The target was a protein from a Bacteroidales bacterium that contains a type I restriction enzyme HsdR N-terminal domain. Its site combined the face of a helix, the exposed edge of a strand and the neighboring loops.

The target sequence: MQAKQGLEMSQIFDPIRKKYVARTPEEEVRQYIISLLLEKLLIPSSHIAVEQGFKYNDLQYRADIVVYDSHLTPVMLVECKAPSVSLSDSVIEQVVRYNFVLKVAYIMISNGNKTYLCKWNPQEEKYIFADDIPTYEQLNAQ

The starting design, a 66-residue minibinder: MTFQEMAEKFAKKVAKENDGDLEPRVRINEWIFKKGGEEVAVRFRNKKTKKEKMMFYSKEEVEKAQ

This is the structural model for those sequences.
Amino acid sequence: MQAKQGLEMSQIFDPIRKKYVARTPEEEVRQYIISLLLEKLLIPSSHIAVEQGFKYNDLQYRADIVVYDSHLTPVMLVECKAPSVSLSDSVIEQVVRYNFVLKVAYIMISNGNKTYLCKWNPQEEKYIFADDIPTYEQLNAQ
Amino acid sequence: MTFQEMAEKFAKKVAKENDGDLEPRVRINEWIFKKGGEEVAVRFRNKKTKKEKMMFYSKEEVEKAQ
């Protein structure tokens, strides 16, 4: 058996968690976003966390993907949905609302066909649509 | 030719030019931000290393390659 090819049909390799995971439609979106973070935004793999929990003000949070800057501060949260999930304004508002207290620089929400990118605006104290997609260098200058 | 078909043809060209296999995968993603728009992601496997690579192109870049 060619284990790699067989695993890629029913499983997909996650380079962040360094293991094969079940190939679901949502996981394919998550892996697309991971590739984008690594190869387009040039984020080091050591600064990406996948499906990892953390605490804030004694509340437990779990983001699909978290990007950390060079000081290990969260600078981007990513929520991945299966392609069958429509991304409406209410879905976007819900994700932003639940992550608002963290005030990370960027929130990204994607179903693989549409990807929303919002940036924290400290003057207006709310998230607005980003101007452009940041590189890791720009994320570190936050 | 639909934009999907155009992107698939473009992806084969990208894979060929980058020592990739001839069965690249294509994803068309619409970015929603102020300057948003459609982006084509081309995934292929390098024939020598057997490692996958993803490259990103704007809709304009794909259309100009026609």

Nothing was measured in a laboratory: every structure and every verdict on a substitution came from computation.

At the start, the binder's Glu30 and Ile32 paired backbone to backbone with the target's strand edge around Thr115. Between them, Trp31 lay against the target's Leu36, Met108, Thr115 and Ile133. The binder's Arg27, Asn29, Ala41 and Met54 gathered around Tyr32 on the target's helix.

The first mutant put serine in place of Arg27, tyrosine in place of Glu30 and alanine in place of Arg43, and was computed to be strongly unfavorable. No reliable complex emerged. Arg27 had rested on the target's Tyr32 and hydrogen-bonded to the Gly112 backbone, a reach that serine probably lacked, though any of the substitutions could have contributed. The starting design remained the incumbent, the best so far and the parent of the next mutant.

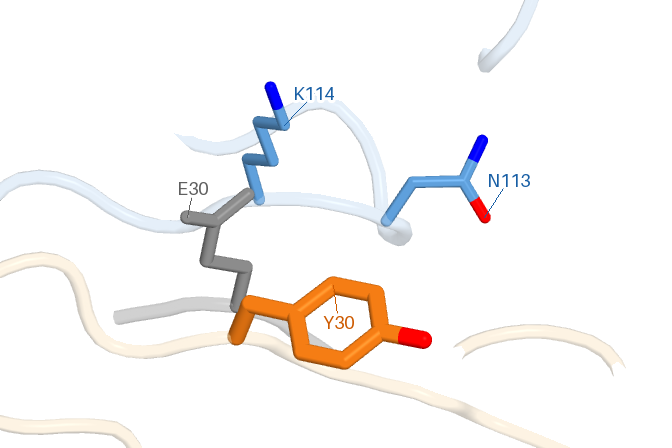
Tyrosine in place of Glu30 near the target's Asn113 and Lys114, with the old side chain gray, the new one orange and target residues blue. These views use one predicted model apiece and draw its polar contacts as dashes; the discussion ignores those that don't recur across predictions.

Next came methionine in place of Asn29, valine in place of Ile32 and histidine in place of Phe33. This set was computed to be strongly favorable and became the incumbent. Position 29, on the binder's first strand, traded a hydrogen bond to the target's Thr115 for packing against Asn113 and Thr115, keeping Tyr32. In the following loop, Val32 lay against the target's Lys114 and Tyr116, while His33 met Tyr116 and Phe129 instead of the stretch from Ala130 to Ile133. A flexible nonpolar side chain may have suited the space between helix and strand, but the credit could not be divided.

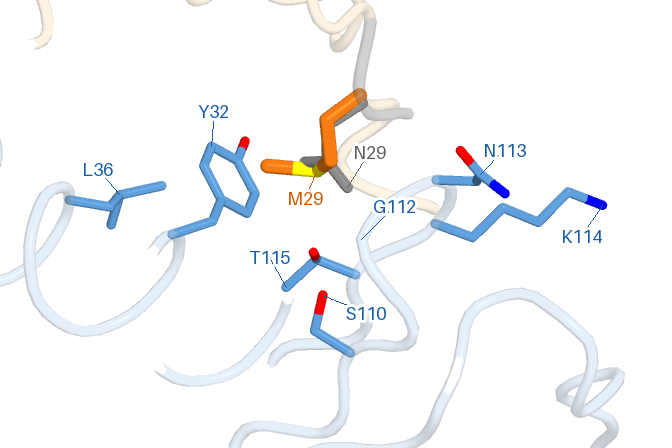
Methionine in place of Asn29, among the target's Tyr32, Asn113 and Thr115.

Lysine in place of Met29, with phenylalanine in place of Val32, was computed to be highly unfavorable. The binder could not be placed with confidence. A charge where methionine had nestled against the target's Tyr32 might have been costly, as might a bulky ring beside its Tyr116.

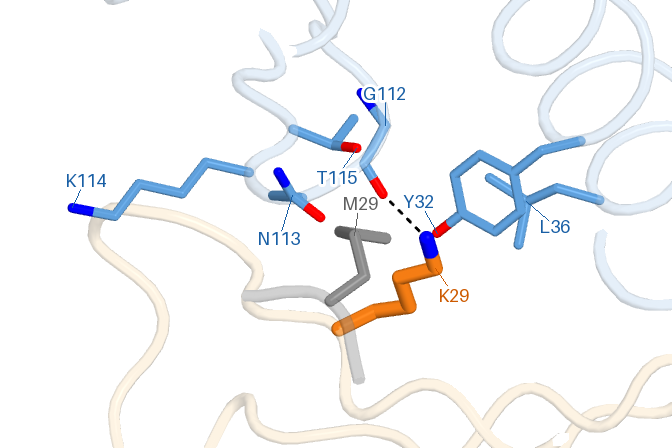
Lysine in place of Met29, near the target's Tyr32, Leu36 and Thr115.

Another mutant combined tyrosine in place of Glu30, aspartate in place of Val32 and histidine in place of Met54. It was computed to be strongly unfavorable, and its position on the target was uncertain. Val32 had touched the target's Lys114 and Tyr116, and Met54 its Tyr32 and Ser35, so polar replacements plausibly spoiled that packing.

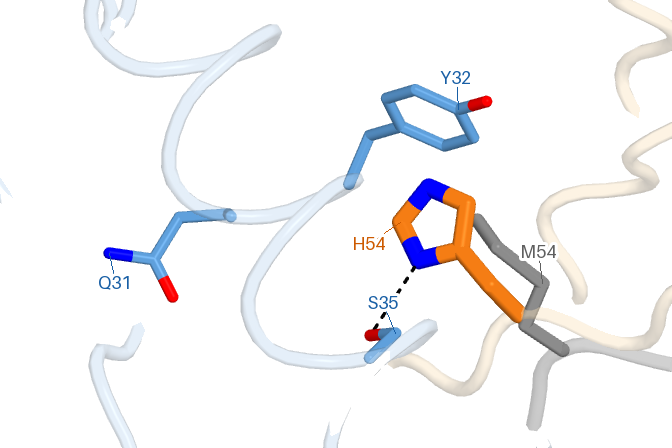
Histidine in place of Met54, beside the target's Gln31, Tyr32 and Ser35.

With valine in place of Arg27, phenylalanine in place of His33 and isoleucine in place of Phe56, the computed effect was again very unfavorable. There was no trustworthy arrangement to inspect. Valine could not supply arginine's hydrogen bond to the target's Gly112, and isoleucine may have fitted poorly where Phe56, on the third strand, had covered the target's helix.

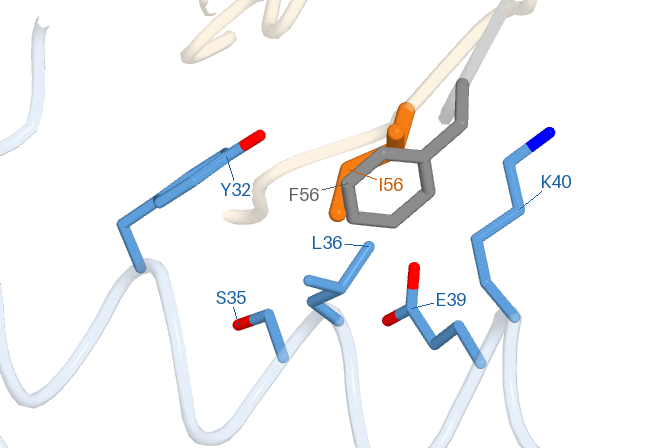
Isoleucine in place of Phe56, by the target's Ser35, Leu36, Glu39 and Lys40.

Isoleucine in place of Met29, tyrosine in place of Glu30 and isoleucine in place of His33 were together computed to be unfavorable. Ile29 kept the target's Tyr32 but lost Asn113 and Thr115, and Ile33 left the target's aromatic pair, Tyr116 and Phe129, for Leu117 and Ala130. Tyr30 preserved the backbone pairing, which suggested that the cost lay more with the isoleucines.

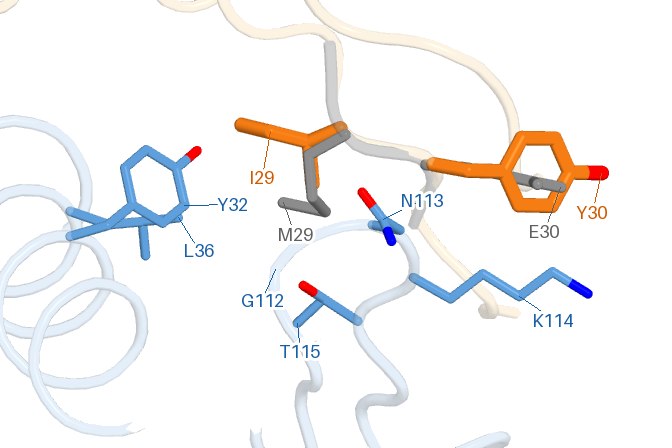
Isoleucine in place of Met29 and tyrosine in place of Glu30, near the target's Tyr32, Asn113 and Thr115.

Then came isoleucine in place of Arg27, tyrosine in place of Trp31 and arginine in place of Lys34, computed to be strongly unfavorable. The prediction settled on no dependable complex. The smaller, more polar tyrosine may have covered the target's Met108 and Ile133 less well than tryptophan, but Arg27 had been removed too.

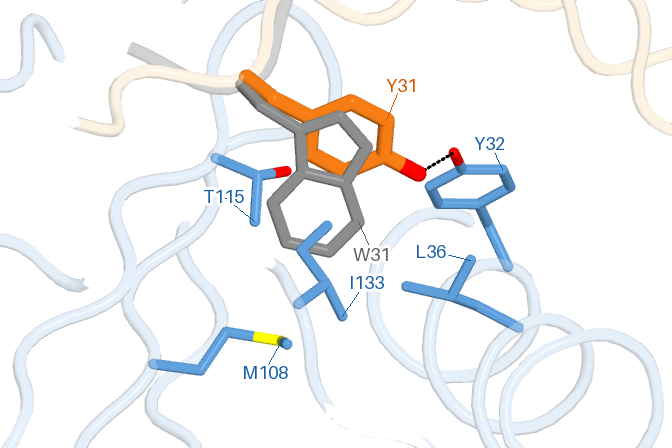
Tyrosine in place of Trp31, among the target's Leu36, Met108, Thr115 and Ile133.

Asparagine in place of Asp19, with leucine in place of Phe56, was computed to be favorable, and both were carried forward. Position 19, in a binder loop, made no lasting contact before or after. Leu56 still met the target's Leu36 and Glu39 and now reached Tyr32, while Met29 gained the target's Gly112. Leucine perhaps sat more comfortably on the helix than a rigid ring, although it was not tested alone.

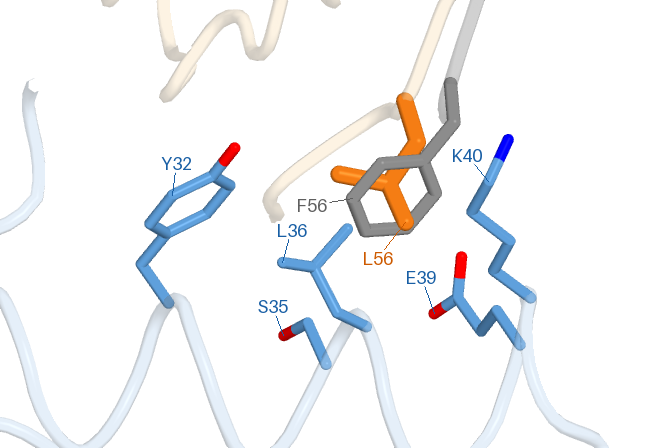
Leucine in place of Phe56, against the target's Tyr32, Leu36 and Glu39.

Glutamate in place of Lys53, on its own, was computed to be favorable and gave a new incumbent. Neither side chain at this third-strand position steadily touched the target. Elsewhere, the binder's Arg43 took over from Arg25 in a salt bridge with the target's Glu28, and Arg25 no longer sat near the like charge of the target's Arg23. The benefit seemed indirect, possibly from a better balance of charge.

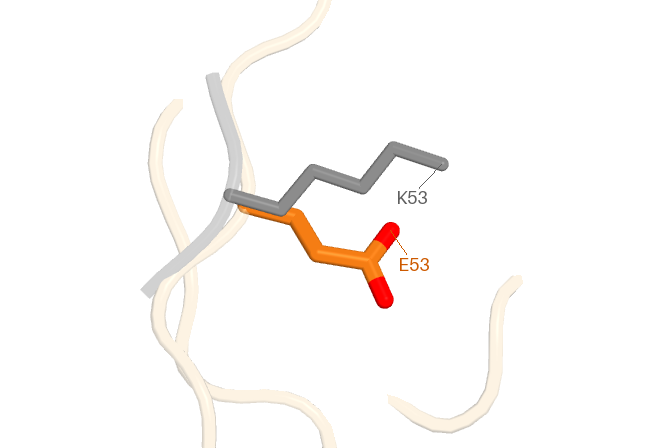
Glutamate in place of Lys53, with no target residue near enough to be drawn.

For serine in place of Glu30 and tryptophan in place of Leu56, the computed effect was unfavorable. Ser30 kept the backbone pairing, and Trp56 even added hydrogen bonds with the target's Ser35 and Glu39. However, Met29 lost its packing against the target's Tyr32 and Asn113. The large ring may have shifted the binder at the expense of more central contacts.

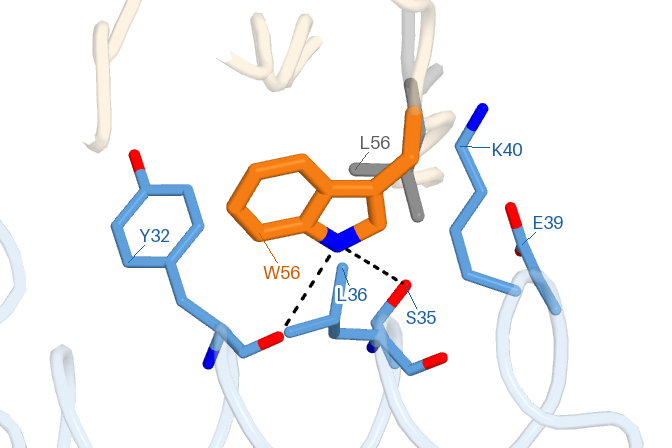
Tryptophan in place of Leu56, beside the target's Tyr32, Ser35 and Glu39.

Glutamine in place of Glu30, isoleucine in place of Val32 and aspartate in place of the binder's Glu39 were computed to be unfavorable as a group. Each kept its predecessor's contacts, including the salt bridge from position 39 to the target's Lys40. Yet Arg43 lost the target's Glu28, and Arg25 again lay near the target's Arg23. That reversal might have mattered, since the local contacts explained little.

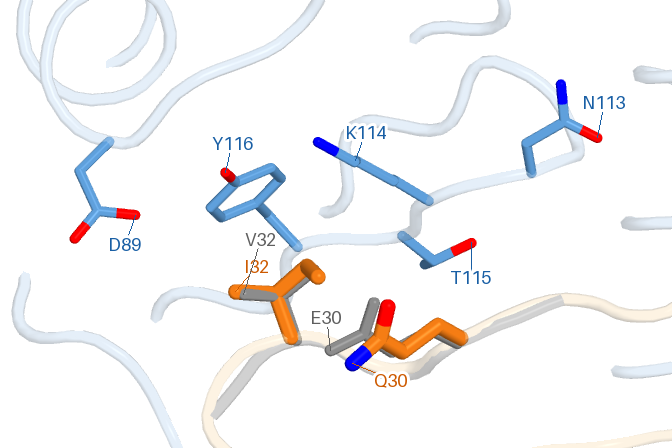
Isoleucine in place of Val32 and glutamine in place of Glu30, along the target's Asn113, Lys114, Thr115 and Tyr116.

Histidine in place of Met29, a lone substitution, was computed to be strongly unfavorable. His29 hydrogen-bonded to the target's Tyr32 and Thr115 but gave up Gly112, and the binder's salt bridges to the target's Glu28 and Arg23 disappeared. New hydrogen bonds were evidently no guarantee of improvement. This spot appeared to prefer a pliable nonpolar chain to a stiff polar ring.

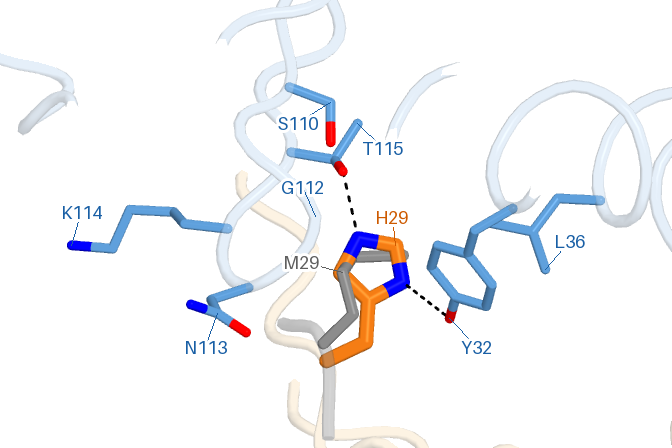
Histidine in place of Met29, among the target's Tyr32, Gly112, Asn113 and Thr115.

Tyrosine in place of both Arg27 and His33 was computed to be highly unfavorable. Tyr27 only grazed the target's Glu28, abandoning Tyr32 and Gly112. Tyr33 stayed on the target's aromatic pair but lacked the hydrogen bond that His33 made to the target's Asp89 in the incumbent. Either loss could have been responsible.

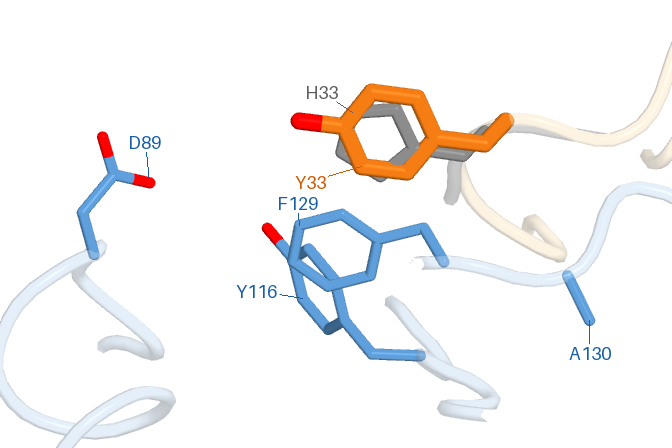
Tyrosine in place of His33, near the target's Asp89, Tyr116 and Phe129.

A mutant with phenylalanine in place of His33 and isoleucine in place of Glu39 was computed to be very unfavorable. It found no convincing position on the target. These nonpolar side chains could provide neither the hydrogen bond to the target's Asp89 nor the salt bridge to its Lys40, which offered a plausible reason.

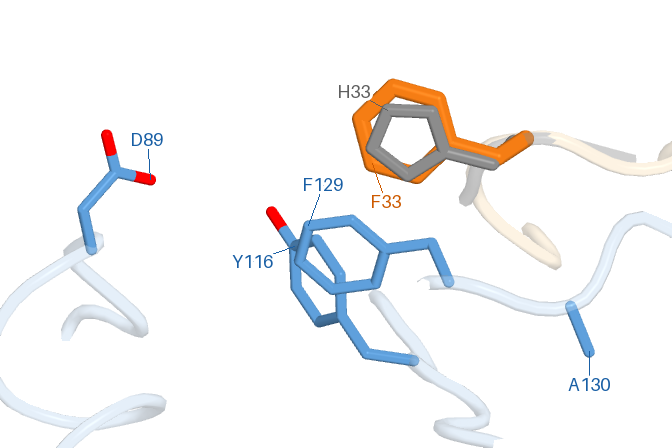
Phenylalanine in place of His33, by the target's Asp89, Tyr116 and Phe129.

Tyrosine in place of Arg25, threonine in place of Glu39 and aspartate in place of Glu52 had a strongly unfavorable computed effect. Position 25 remained marginal. Thr39 touched the target's Leu36 instead of pairing with Lys40, and Asp52 scarcely reached the target's Arg23, glutamate's salt-bridge partner. Arg27 and His33 also lost their hydrogen bonds, suggesting a widespread loosening.

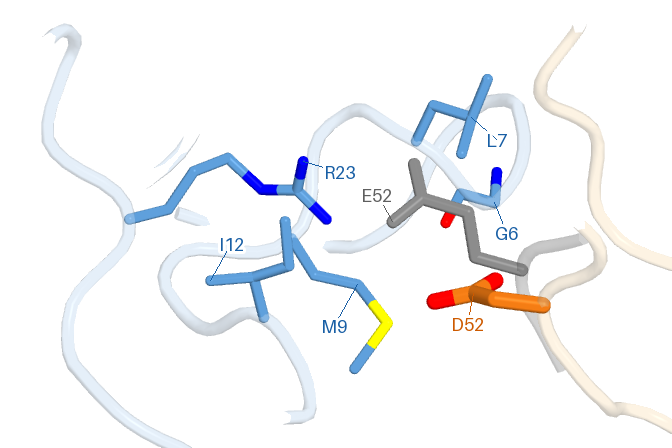
Aspartate in place of Glu52, near the target's Met9, Ile12 and Arg23.

Next, isoleucine in place of Arg25 and phenylalanine in place of His33 were computed to be strongly unfavorable. Ile25 picked up the target's Leu7. Phe33 left the target's Asp89, Tyr116 and Phe129 for Leu117 and the Ala130 to Ile133 stretch, much as in the starting design. Histidine's polar ring may therefore have helped to position this binder loop.

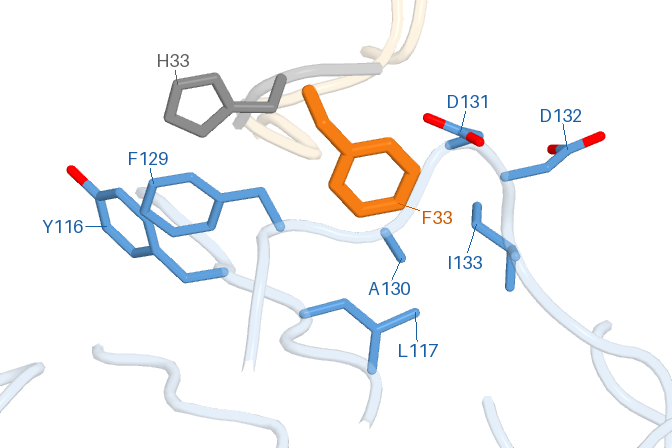
Phenylalanine in place of His33, beside the target's Leu117, Ala130, Asp131 and Ile133.

Leucine in place of Ala41, with aspartate in place of Glu52, was computed to be highly unfavorable. Leu41, on the second strand, still touched the target's Tyr32, and Asp52 this time kept the salt bridge to its Arg23. Arg27, however, lost its hydrogen bond to the target's Gly112. Extra bulk over Tyr32 or the shorter acid might have pulled the binder out of alignment.

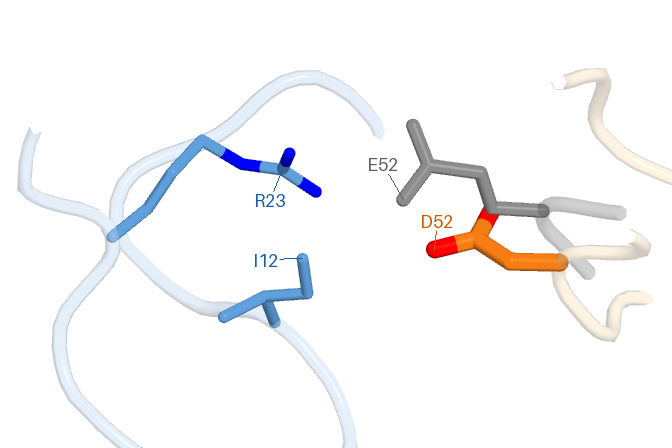
Aspartate in place of Glu52, with the target's Ile12 and Arg23.

Alanine in place of both Arg27 and Glu30, plus aspartate in place of Glu39, was computed to be very unfavorable. The complex was too uncertain to interpret. Earlier replacements at positions 30 and 39 had been compatible with a defined interface, so suspicion fell mainly on losing arginine's hold on the target's Tyr32 and Gly112.

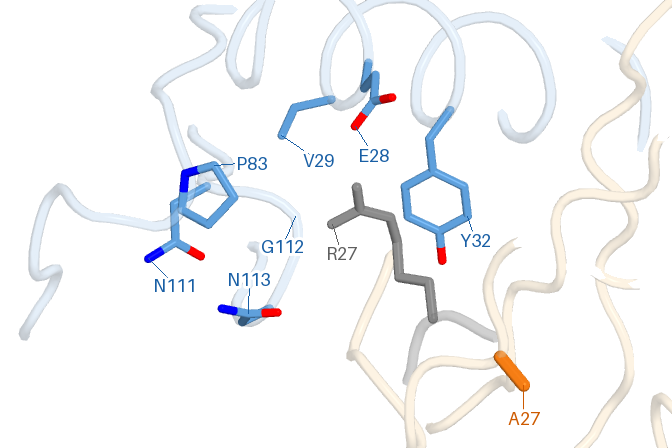
Alanine in place of Arg27, overlaid on the earlier design's pose near the target's Glu28, Tyr32 and Gly112.

Isoleucine in place of Glu52, by itself, was computed to be strongly unfavorable. The salt bridge to the target's Arg23 vanished, and isoleucine found no regular partner. Arg27 and Met29 also stopped packing against the target's Gly112. The acid thus seemed to anchor one edge of the interface and help align its center.

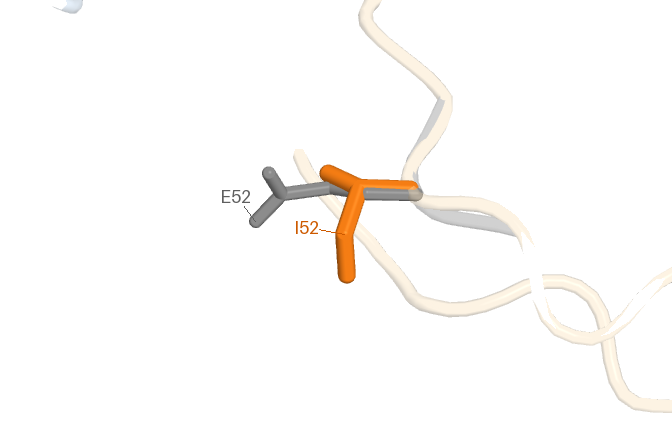
Isoleucine in place of Glu52, with the old binder overlaid on the new pose and no target residue near enough to be drawn.

The best design overall was the incumbent that arose with glutamate in place of Lys53. It also carried Asn19, Met29, Val32, His33 and Leu56. Together these substitutions were computed to be strongly favorable relative to the start, and the interface was predicted with confidence.

The final sequence: MTFQEMAEKFAKKVAKENNGDLEPRVRIMEWVHKKGGEEVAVRFRNKKTKKEEMMLYSKEEVEKAQ

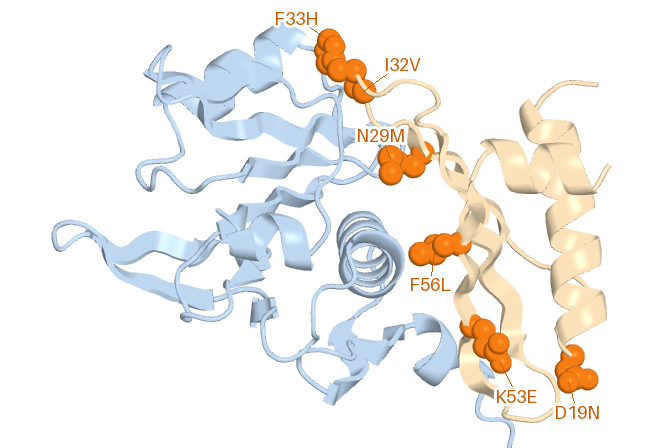
The whole final complex, with the target pale blue, the binder pale orange and side chains that differ from the start as orange spheres.

So what did this target want from a binder? The predictions favored a sheet that paired with the target's Asn113 and Thr115 through the backbone of binder positions 30 and 32, while surrounding the target's Tyr32. That meant a long hydrogen-bond donor, arginine, at binder position 27, a flexible methionine at 29, a small residue at 41, methionine at 54 and a medium-sized leucine at 56. In the binder's loop, they favored tryptophan at 31 against the target's Met108 and Ile133, a compact valine at 32, and histidine at 33, which combined aromatic packing with a hydrogen bond to the target's Asp89.

Around the rim, the predictions favored complementary charges: the binder's Glu52, Glu39 and Arg43 opposite the target's Arg23, Lys40 and Glu28, respectively, with glutamate rather than lysine at binder position 53. They argued against a polar or charged side chain at 29, a nonpolar or shortened one at 52, replacing Arg27 or His33, and adding bulk at 32, 41 or 56. Only positions 29, 52 and 53 were tested by single substitutions, so the other preferences remained inferences from combined changes.